The binder, a nanobody, covers a mostly helical surface of the HemN C-terminal domain-containing protein from Crenobacter. An acidic patch and a histidine lie along one helix, and a short loop leads to a second helical stretch with exposed nonpolar side chains and an asparagine.

Target sequence: MPYFVDTLIAGQQRPDEATRLRRQKFTLALLEALDECAVHGMPATLFINACTPYGLRPPDAERFLAELTGQGLIAACEGTLKITLAGQHQRAQLAAHLS

Starting binder: EVQLVESGGGVVQPGGSLRLSCAASGSIRGRLMTAWYRQAPGKQRELVALILSNGLTISADSVKGRFTISRVNAKDTVYLQMNSLRPEDTALYYCYMTQRRRGVVSGYWGQGTLVTVSS

In silico complex, binder last:
Amino acid sequence: MPYFVDTLIAGQQRPDEATRLRRQKFTLALLEALDECAVHGMPATLFINACTPYGLRPPDAERFLAELTGQGLIAACEGTLKITLAGQHQRAQLAAHLS
Amino acid sequence: EVQLVESGGGVVQPGGSLRLSCAASGSIRGRLMTAWYRQAPGKQRELVALILSNGLTISADSVKGRFTISRVNAKDTVYLQMNSLRPEDTALYYCYMTQRRRGVVSGYWGQGTLVTVSS
């Protein structure tokens, strides 16, 4: 299963370390946020709009969410994002790796 | 059992400011996020702002730049600073907090504090 580490390899050369690190930190931040909201979740529109100041425009944020959903790390139900069990495992691995 | 107590609501003129407080009864272990929601008459409860355990905050577009959620270190109190208030901000404001215990995330609601913005 291609996780984020391998996502950019599929169509292009391997990304540089700074780009990979930034993507890993962003993924960790999202999974940590959803872990804290697991019972209630978070509206997808809130997440998408919160990404703009960090340079991720809405279409890119939507693609990012679709990618995480396709990897089984998050689920979207009726506009609400929730972390999955696999997402919680990935969160823990990323937190340990990036500490 | 955790009880949340909101305070700071009241009547204010348009353009005015209020600061809401949310305090938990006793010390809360395993606290994750805290959020403010609001519900105007005849409308669904909506998220206004949240603060995560690491201090990161997210606000709804309708209040961005006017409302600031914050937490005082060493205390379990979360604040919502509301500036440049508008009549459409009139609502019952609720504090919501999550906590993880033994792998289970549970949420708790306060009873709400009324904010009225009237000319």
């Amino acid at each position: 299963m291609p996780y984020f580490v391998d996502t950019l390899i599929a169509g292009q050369q391997r990304p540089d370390e700074a780009t990979r690190l930034r993507r890993q930190k962003f993924t960790l931040a999202l999974l940590e946020a959803l872990d804290e909201c697991a019972v209630h979740g978070m509206p997808a529109t809130l997440f998408i709009n919160a990404c703009t100041p960090y340079g991720l425009r809405p279409p890119d944020a939507e693609r990012f969410l679709a990618e995480l959903t396709g990897q089984g790390l998050i689920a979207a139900c009726e506009g609400t994002l929730k972390i999955t069990l696999a997402g919680q495992h990935q969160r823990a691995q990323l937190a340990a790796h990036l500490s | 059992e955790v009880q949340l107590v909101e305070s700071g609501g009241g009547v204010v003129q348009p353009g005015g400011s209020l600061r809401l407080s949310c305090a938990a009864s006793g010390s809360i272990r395993g606290r994750l996020m805290t959020a403010w929601y609001r519900q105007a008459p005849g409308k669904q409860r909506e998220l206004v702002a949240l603060i995560l355990s690491n201090g990161l905050t997210i606000s709804a577009d309708s209040v961005k730049g006017r409302f600031t959620i914050s937490r005082v270190n060493a205390k379990d109190t979360v604040y919502l600073q509301m500036n440049s208030l508008r009549p459409e901000d009139t609502a019952l404001y609720y504090c919501y907090m999550t906590q993880r215990r033994r792998g289970v995330v549970s949420g708790y609601w306060g009873q709400g504090t009324l904010v009225t913005v009237s000319s």

All structures and outcomes here are computed, and none has been tested experimentally. Numbering is sequential along each chain, rather than by an antibody scheme. Each mutant is built on the running best, initially the starting binder, and residues belong to the binder unless assigned to the target.

## Mutant 1

Met33 to Pro in CDR1 accompanies Arg102 to Gly in CDR3. Met33 rests against target Glu36 and Cys37, while Arg102 has no lasting contact. The binder bearing both is predicted to bind much less well than the running best. No reliable binding pose emerges. Proline may distort CDR1 and glycine may loosen CDR3, but their effects cannot be separated.

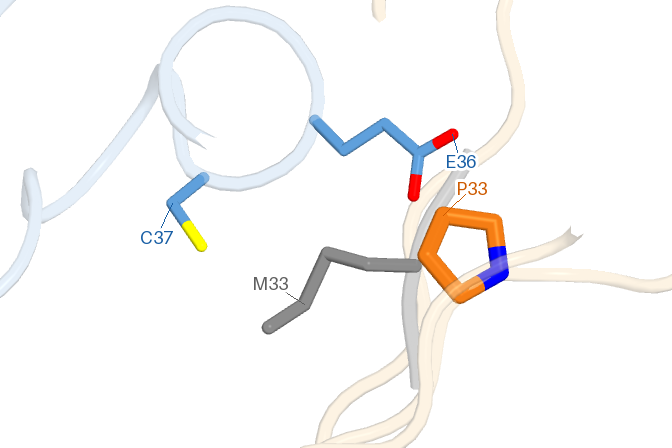
Met33 to Pro beside target Glu36 and Cys37, with the old side chain gray, the new one orange and target residues blue. Each close-up shows one of several predicted models, with close polar atoms joined by dashes; the text goes by what most predictions agree on, which may be fewer bonds.

## Mutant 2

Tyr96 to Ser and Arg100 to Leu both alter CDR3. Tyr96 lies against target His40, and Arg100 forms a salt bridge with target Asp35. This mutant may well bind far less tightly than the running best, and its predicted placement is uncertain. Losing either the aromatic contact or the charge pair could be responsible.

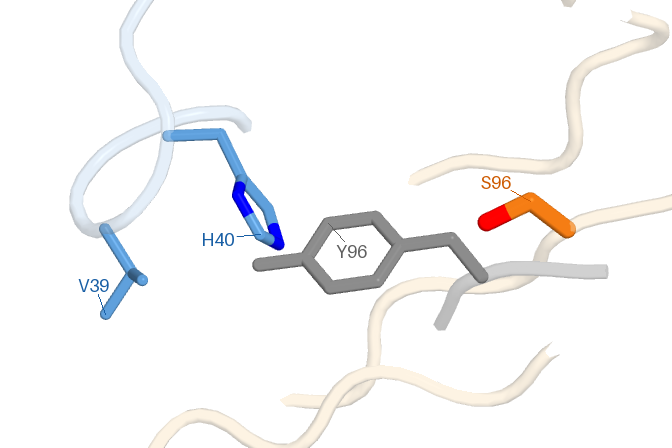
Tyr96 to Ser, with target Val39 and His40.

## Mutant 3

Leu32 to Met changes a CDR1 residue touching target Glu36, and Arg100 to Val changes the partner of target Asp35. The mutant is set aside, with weaker predicted binding. Its pose is unresolved. Valine cannot form a salt bridge, a plausible cause, although the methionine may contribute.

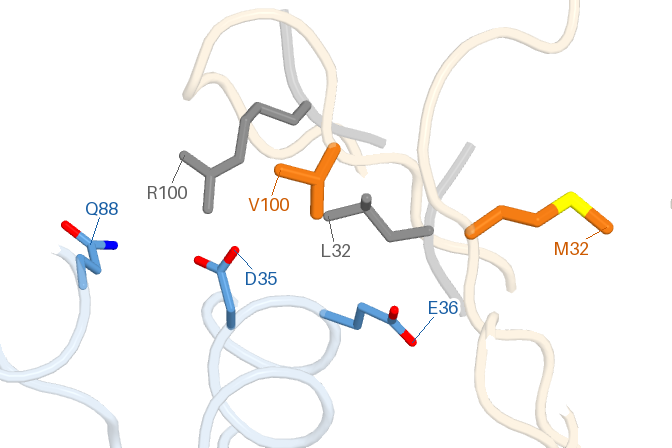
Arg100 to Val and Leu32 to Met, with target Asp35, Glu36 and Gln88.

## Mutant 4

Ser53 to Arg in CDR2 is paired with Val105 to Ile in CDR3. Ser53 hydrogen-bonds to target Glu36 through both backbone and side chain, while Val105 only grazes target Asp35, Glu36 and Ala38. This mutant is predicted to bind more tightly and becomes the running best, with both mutations carried forward.

Arg53 retains only the backbone bond. Ile105 settles against target Glu36, Ala38 and Val39, and the backbone of Ser59 gains a hydrogen bond to target Asn49. Isoleucine's extra carbon may fill a gap, though neither mutation is tested alone.

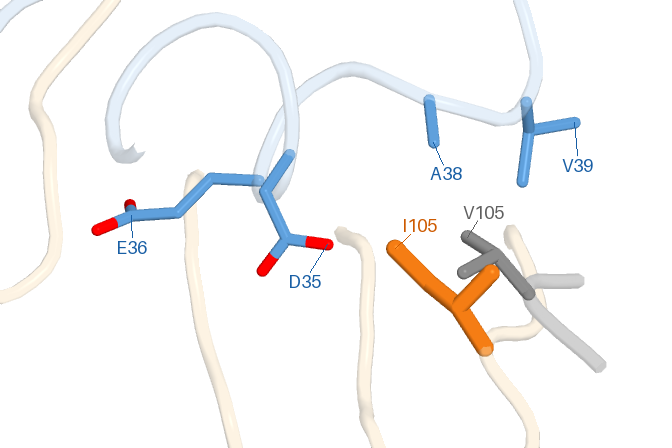
Val105 to Ile, with target Asp35, Glu36, Ala38 and Val39.

## Mutant 5

Ile58 to Val shortens a CDR2 side chain that contacts target Leu46 and Ala50. Relative to the running best, it strengthens the predicted interaction, and it is kept. Val58 holds both contacts and adds target Asn49. A smaller branched side chain probably lets the strand sit more snugly against this helix.

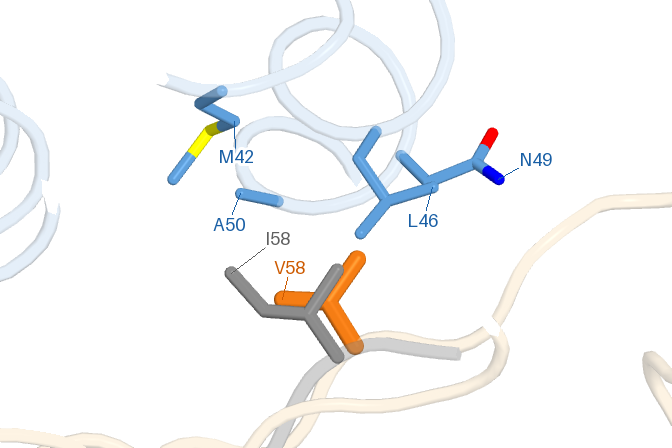
Ile58 to Val, with target Met42, Leu46, Asn49 and Ala50.

## Mutant 6

Asn54 to Ser alters a CDR2 residue that merely brushes target Tyr54. With this mutation, the binder is expected to bind much less tightly. Ser54 has no persistent contact, Leu47 and Leu50 lose target Leu46, and Val58 loses target Asn49, although Ile105 gains target Asp35. Asparagine's own slight contact hardly explains this; it may support the loop's shape.

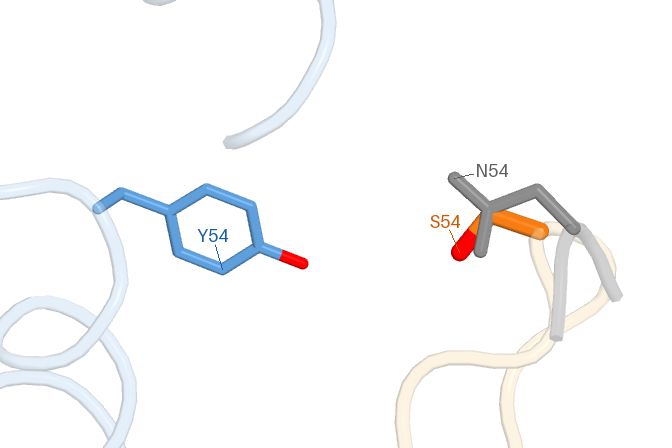
Asn54 to Ser, with target Tyr54.

## Mutant 7

Leu32 to Phe and Tyr96 to Ser replace residues touching target Glu36 and His40, respectively. The binder bearing them is predicted to hold the target far more weakly than the running best. Neither new residue keeps a steady contact, and Tyr37 meets target His40 instead. Serine is probably too short to reach, and phenylalanine may fit poorly; either could cause the loss.

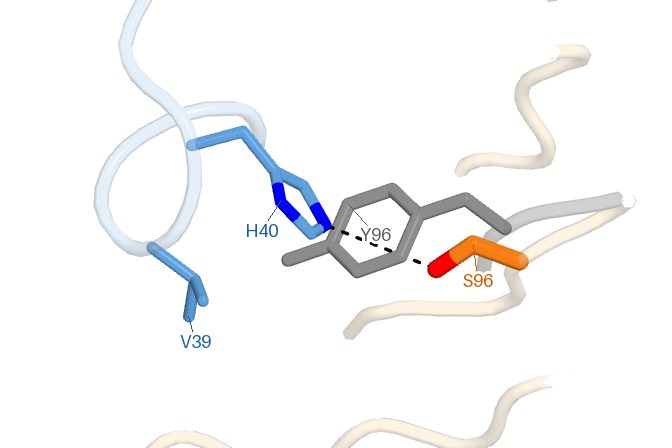
Tyr96 to Ser, with target Val39 and His40.

## Mutant 8

Ile28 to Thr in CDR1 and Thr57 to Pro in CDR2 change residues with no regular target contact. This mutant may well bind more tightly than the running best, and replaces it, retaining both mutations. Neither new residue engages the target, so contacts do not explain the predicted gain. Proline might stiffen CDR2, or threonine might better suit an exposed site.

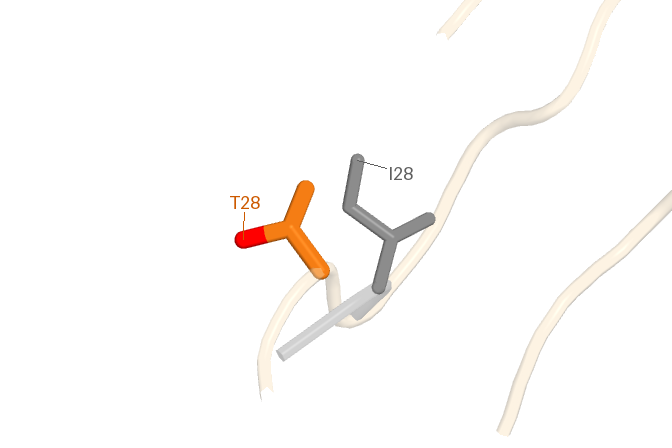
Ile28 to Thr, with no target residue near enough to draw.

## Mutant 9

Val58 to Pro replaces the residue nestled against target Leu46, Asn49 and Ala50. The mutant is dropped, as its predicted binding is much weaker. Pro58 only skims target Ala50. Leu56 loses target Pro53, Ser59 loses its bond to target Asn49, and Ile105 trades target Glu36 for Asp35. Arg100 also approaches the like-charged target Arg91. Proline probably distorts the strand that lines the helix.

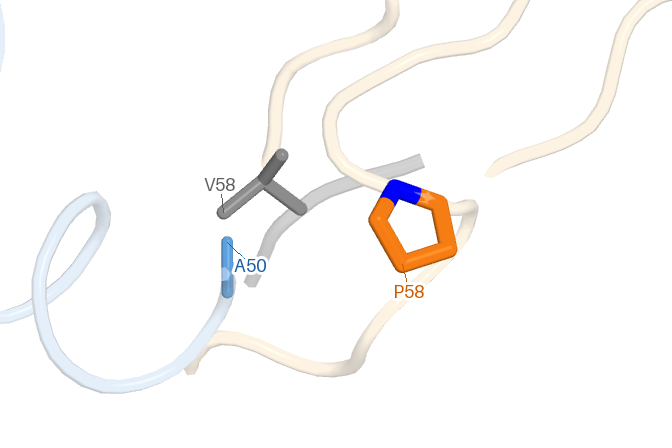
Val58 to Pro, with target Ala50 and the old binder superimposed on the new pose.

## Mutant 10

Val58 to Phe puts an aromatic ring at the same site beside target Leu46, Asn49 and Ala50. This mutant is predicted to bind far less tightly than the running best. Phe58 contacts target Pro43 and Leu46, but Ser59 and Asp61 both lose their hydrogen bonds to target Asn49. Leu56 leaves target Pro53, and Arg100 again nears target Arg91. The ring seems too bulky, consistent with the preference for valine over isoleucine.

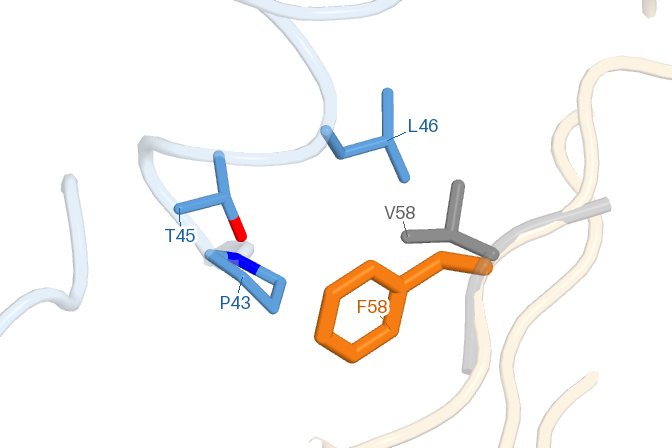
Val58 to Phe, with target Pro43, Thr45 and Leu46 and the old binder superimposed on the new pose.

## Mutant 11

Met33 to Arg comes with Ser106 to Phe in CDR3. Met33 touches target Glu36 and Cys37, and Ser106 lightly touches target Val39. Relative to the running best, the pair weakens the predicted interaction.

Arg33 forms a salt bridge with target Glu36 but leaves Cys37, and Phe106 finds no stable partner. Framework residues gain contacts at target Ala38, His40 and Met42, while Leu32 and Leu52 lose theirs. The new charge pair may not repay the lost packing, though phenylalanine could share the blame.

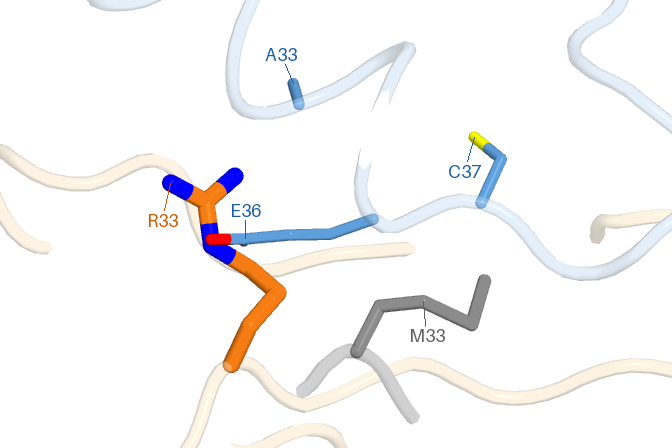
Met33 to Arg, with target Ala33, Glu36 and Cys37.

## Mutant 12

Leu32 to Lys and Asn54 to Met alter residues that touch target Glu36 and graze target Tyr54, respectively. With both, the binder is expected to bind much less tightly. Lys32 still lies against target Glu36, without a salt bridge, and Met54 makes no lasting contact. Among other rearrangements, Arg53 and Ser59 lose their backbone bonds to the target. Mutant 6 suggests that removing Asn54 could be enough.

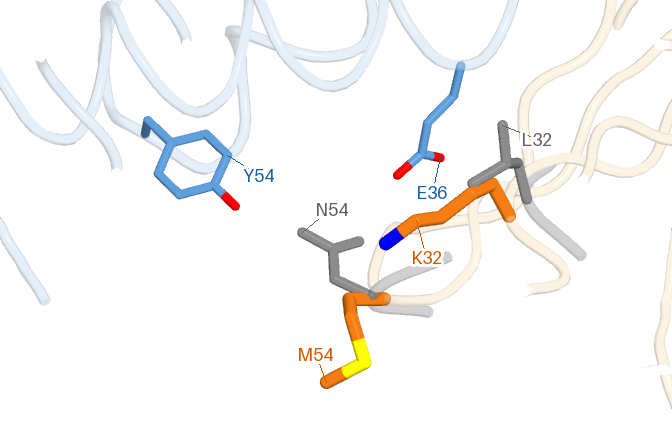
Asn54 to Met and Leu32 to Lys, with target Glu36 and Tyr54.

## Mutant 13

Ser59 to Gln changes a CDR2 residue whose backbone hydrogen-bonds to target Asn49. The binder bearing it is predicted to bind about as well as the running best, which stays unchanged. Gln59 makes the same bond, presumably because a backbone interaction asks little of the side chain.

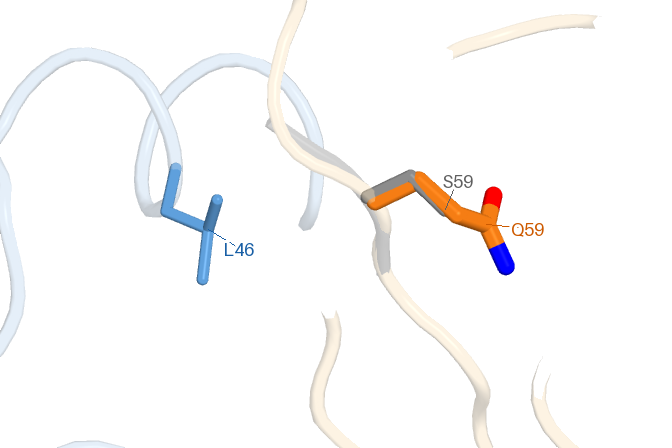
Ser59 to Gln, with target Leu46.

## Mutant 14

Thr98 to His replaces a CDR3 residue that hydrogen-bonds to the backbone of target Glu36. Taken alone, this mutation may well make binding much weaker than in the running best. The modelled binder has no dependable pose. A ring probably cannot fit where threonine's small hydroxyl group reaches the target's main chain.

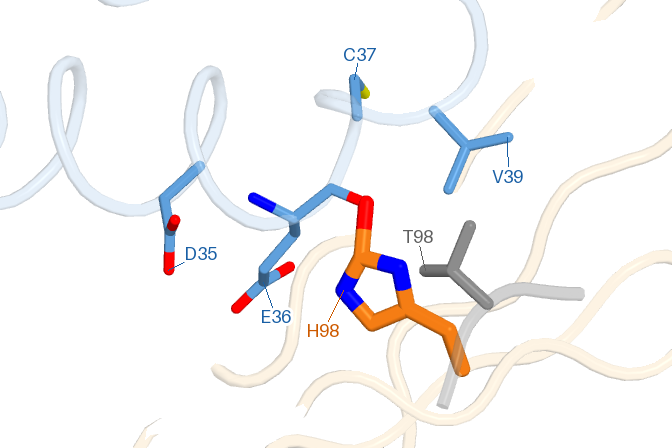
Thr98 to His, with target Asp35, Glu36, Cys37 and Val39.

## Mutant 15

Arg53 to Ser restores the starting residue, alongside Ser106 to Asp. Arg53 bonds to target Glu36 through its backbone, and Ser106 grazes target Val39. The mutant brings no predicted gain or loss and is not adopted. Ser53 keeps the backbone bond and recovers its side-chain bond, while Asp106 remains peripheral. Unless the two effects cancel, arginine is dispensable, which points toward Ile105 as the useful mutation in mutant 4.

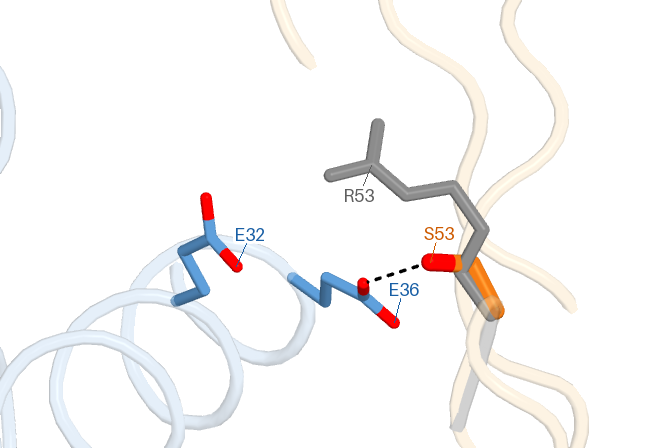
Arg53 to Ser, with target Glu32 and Glu36.

## Mutant 16

Leu32 to Thr and Arg100 to Leu replace a contact with target Glu36 and the salt bridge to target Asp35. This mutant is predicted to bind far less tightly than the running best, and no convincing pose is found. All three mutants lacking Arg100 share this uncertainty, which suggests that the salt bridge anchors the binder, although each carries a second mutation.

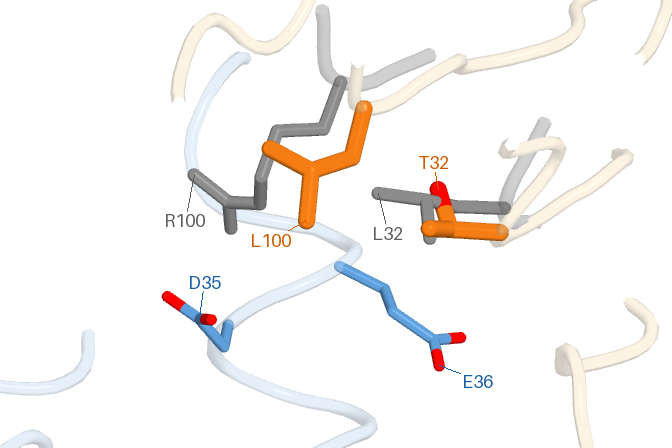
Leu32 to Thr and Arg100 to Leu, with target Asp35 and Glu36.

## Mutant 17

Thr98 to Tyr and Ile105 to Thr both lie in CDR3. Thr98 bonds to the backbone of target Glu36, and Ile105 covers target Glu36, Ala38 and Val39. Relative to the running best, the predicted interaction becomes much weaker.

Tyr98 hydrogen-bonds to target Asp35 and leans on Glu36, while Thr105 disengages. Arg53 gains a salt bridge to target Glu32 and Asn54 a bond to target Tyr54, but Leu32, Met33 and Leu52 each lose a contact. Bulk at 98 and reduced nonpolar surface at 105 probably outweigh the new polar interactions.

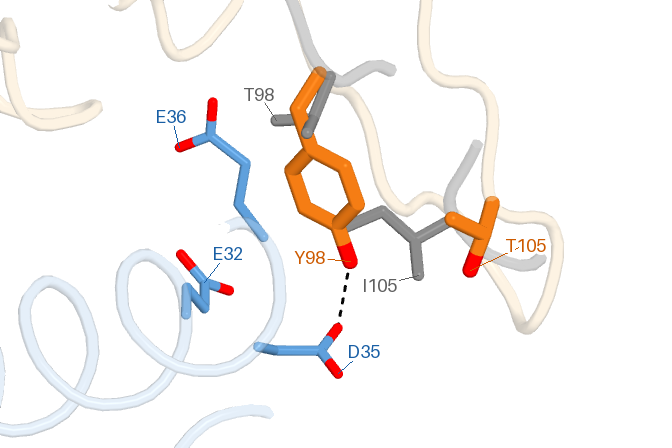
Thr98 to Tyr and Ile105 to Thr, with target Glu32, Asp35 and Glu36 and the old binder superimposed on the new pose.

## Mutant 18

Met33 to Arg is combined with Ser59 to Asn. Met33 contacts target Glu36 and Cys37, and the Ser59 backbone bonds to target Asn49. With these mutations, the binder is expected to bind less tightly.

Asn59 keeps the bond, and Arg33 forms salt bridges with target Glu32 and Glu36. The pose shifts, however: Tyr37 and Arg45 gain contacts while Leu32 and Leu52 lose theirs. The resemblance to mutant 11 implicates Arg33, which may pull the binder out of register.

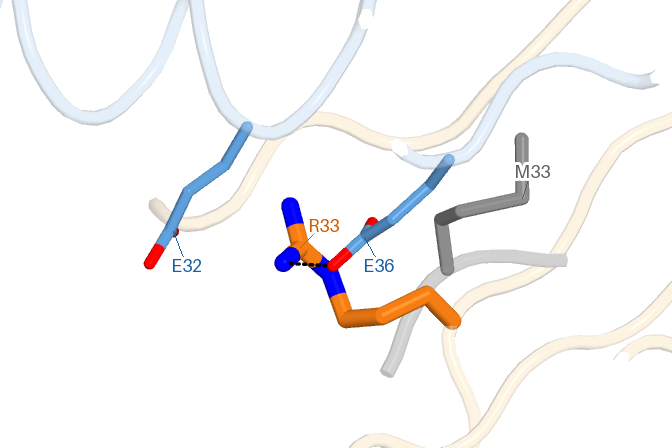
Met33 to Arg, with target Glu32 and Glu36 and the old binder superimposed on the new pose.

## The final design

The best design overall is mutant 8, which carries Ile28 to Thr, Ser53 to Arg, Thr57 to Pro, Ile58 to Val and Val105 to Ile. Its interface is confidently modelled, and its predicted binding is far stronger than that of the starting binder.

Final binder: EVQLVESGGGVVQPGGSLRLSCAASGSTRGRLMTAWYRQAPGKQRELVALILRNGLPVSADSVKGRFTISRVNAKDTVYLQMNSLRPEDTALYYCYMTQRRRGVISGYWGQGTLVTVSS

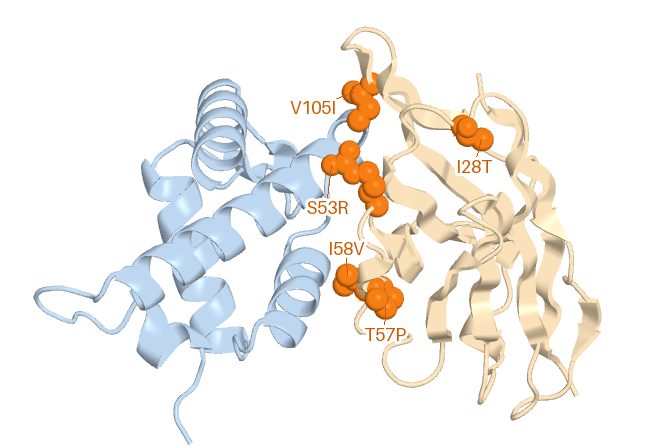
The final complex, with the target pale blue, the binder pale orange and side chains that differ from the start as orange spheres.

## What the target favors

Around target Glu36, the predictions favor nonpolar side chains (Leu32, Met33, Leu52 and Ile105), with hydrogen bonds from the small Thr98 and the backbone of residue 53. A positive Arg100 facing target Asp35 and an aromatic Tyr96 against target His40 also appear valuable, though neither is mutated alone.

Along the second helical stretch, they favor a compact, branched Val58, with leucines covering target Leu46 and Pro53. Asp61 and the backbone of residue 59 hydrogen-bond to target Asn49. Asn54 is best retained despite its slight contact, as is the Thr28 and Pro57 pair, whereas position 59 tolerates glutamine.

The predictions disfavor rings at 98, proline or phenylalanine at 58, and arginine at 33. On this target, extra salt bridges do not appear to compensate for disturbed packing.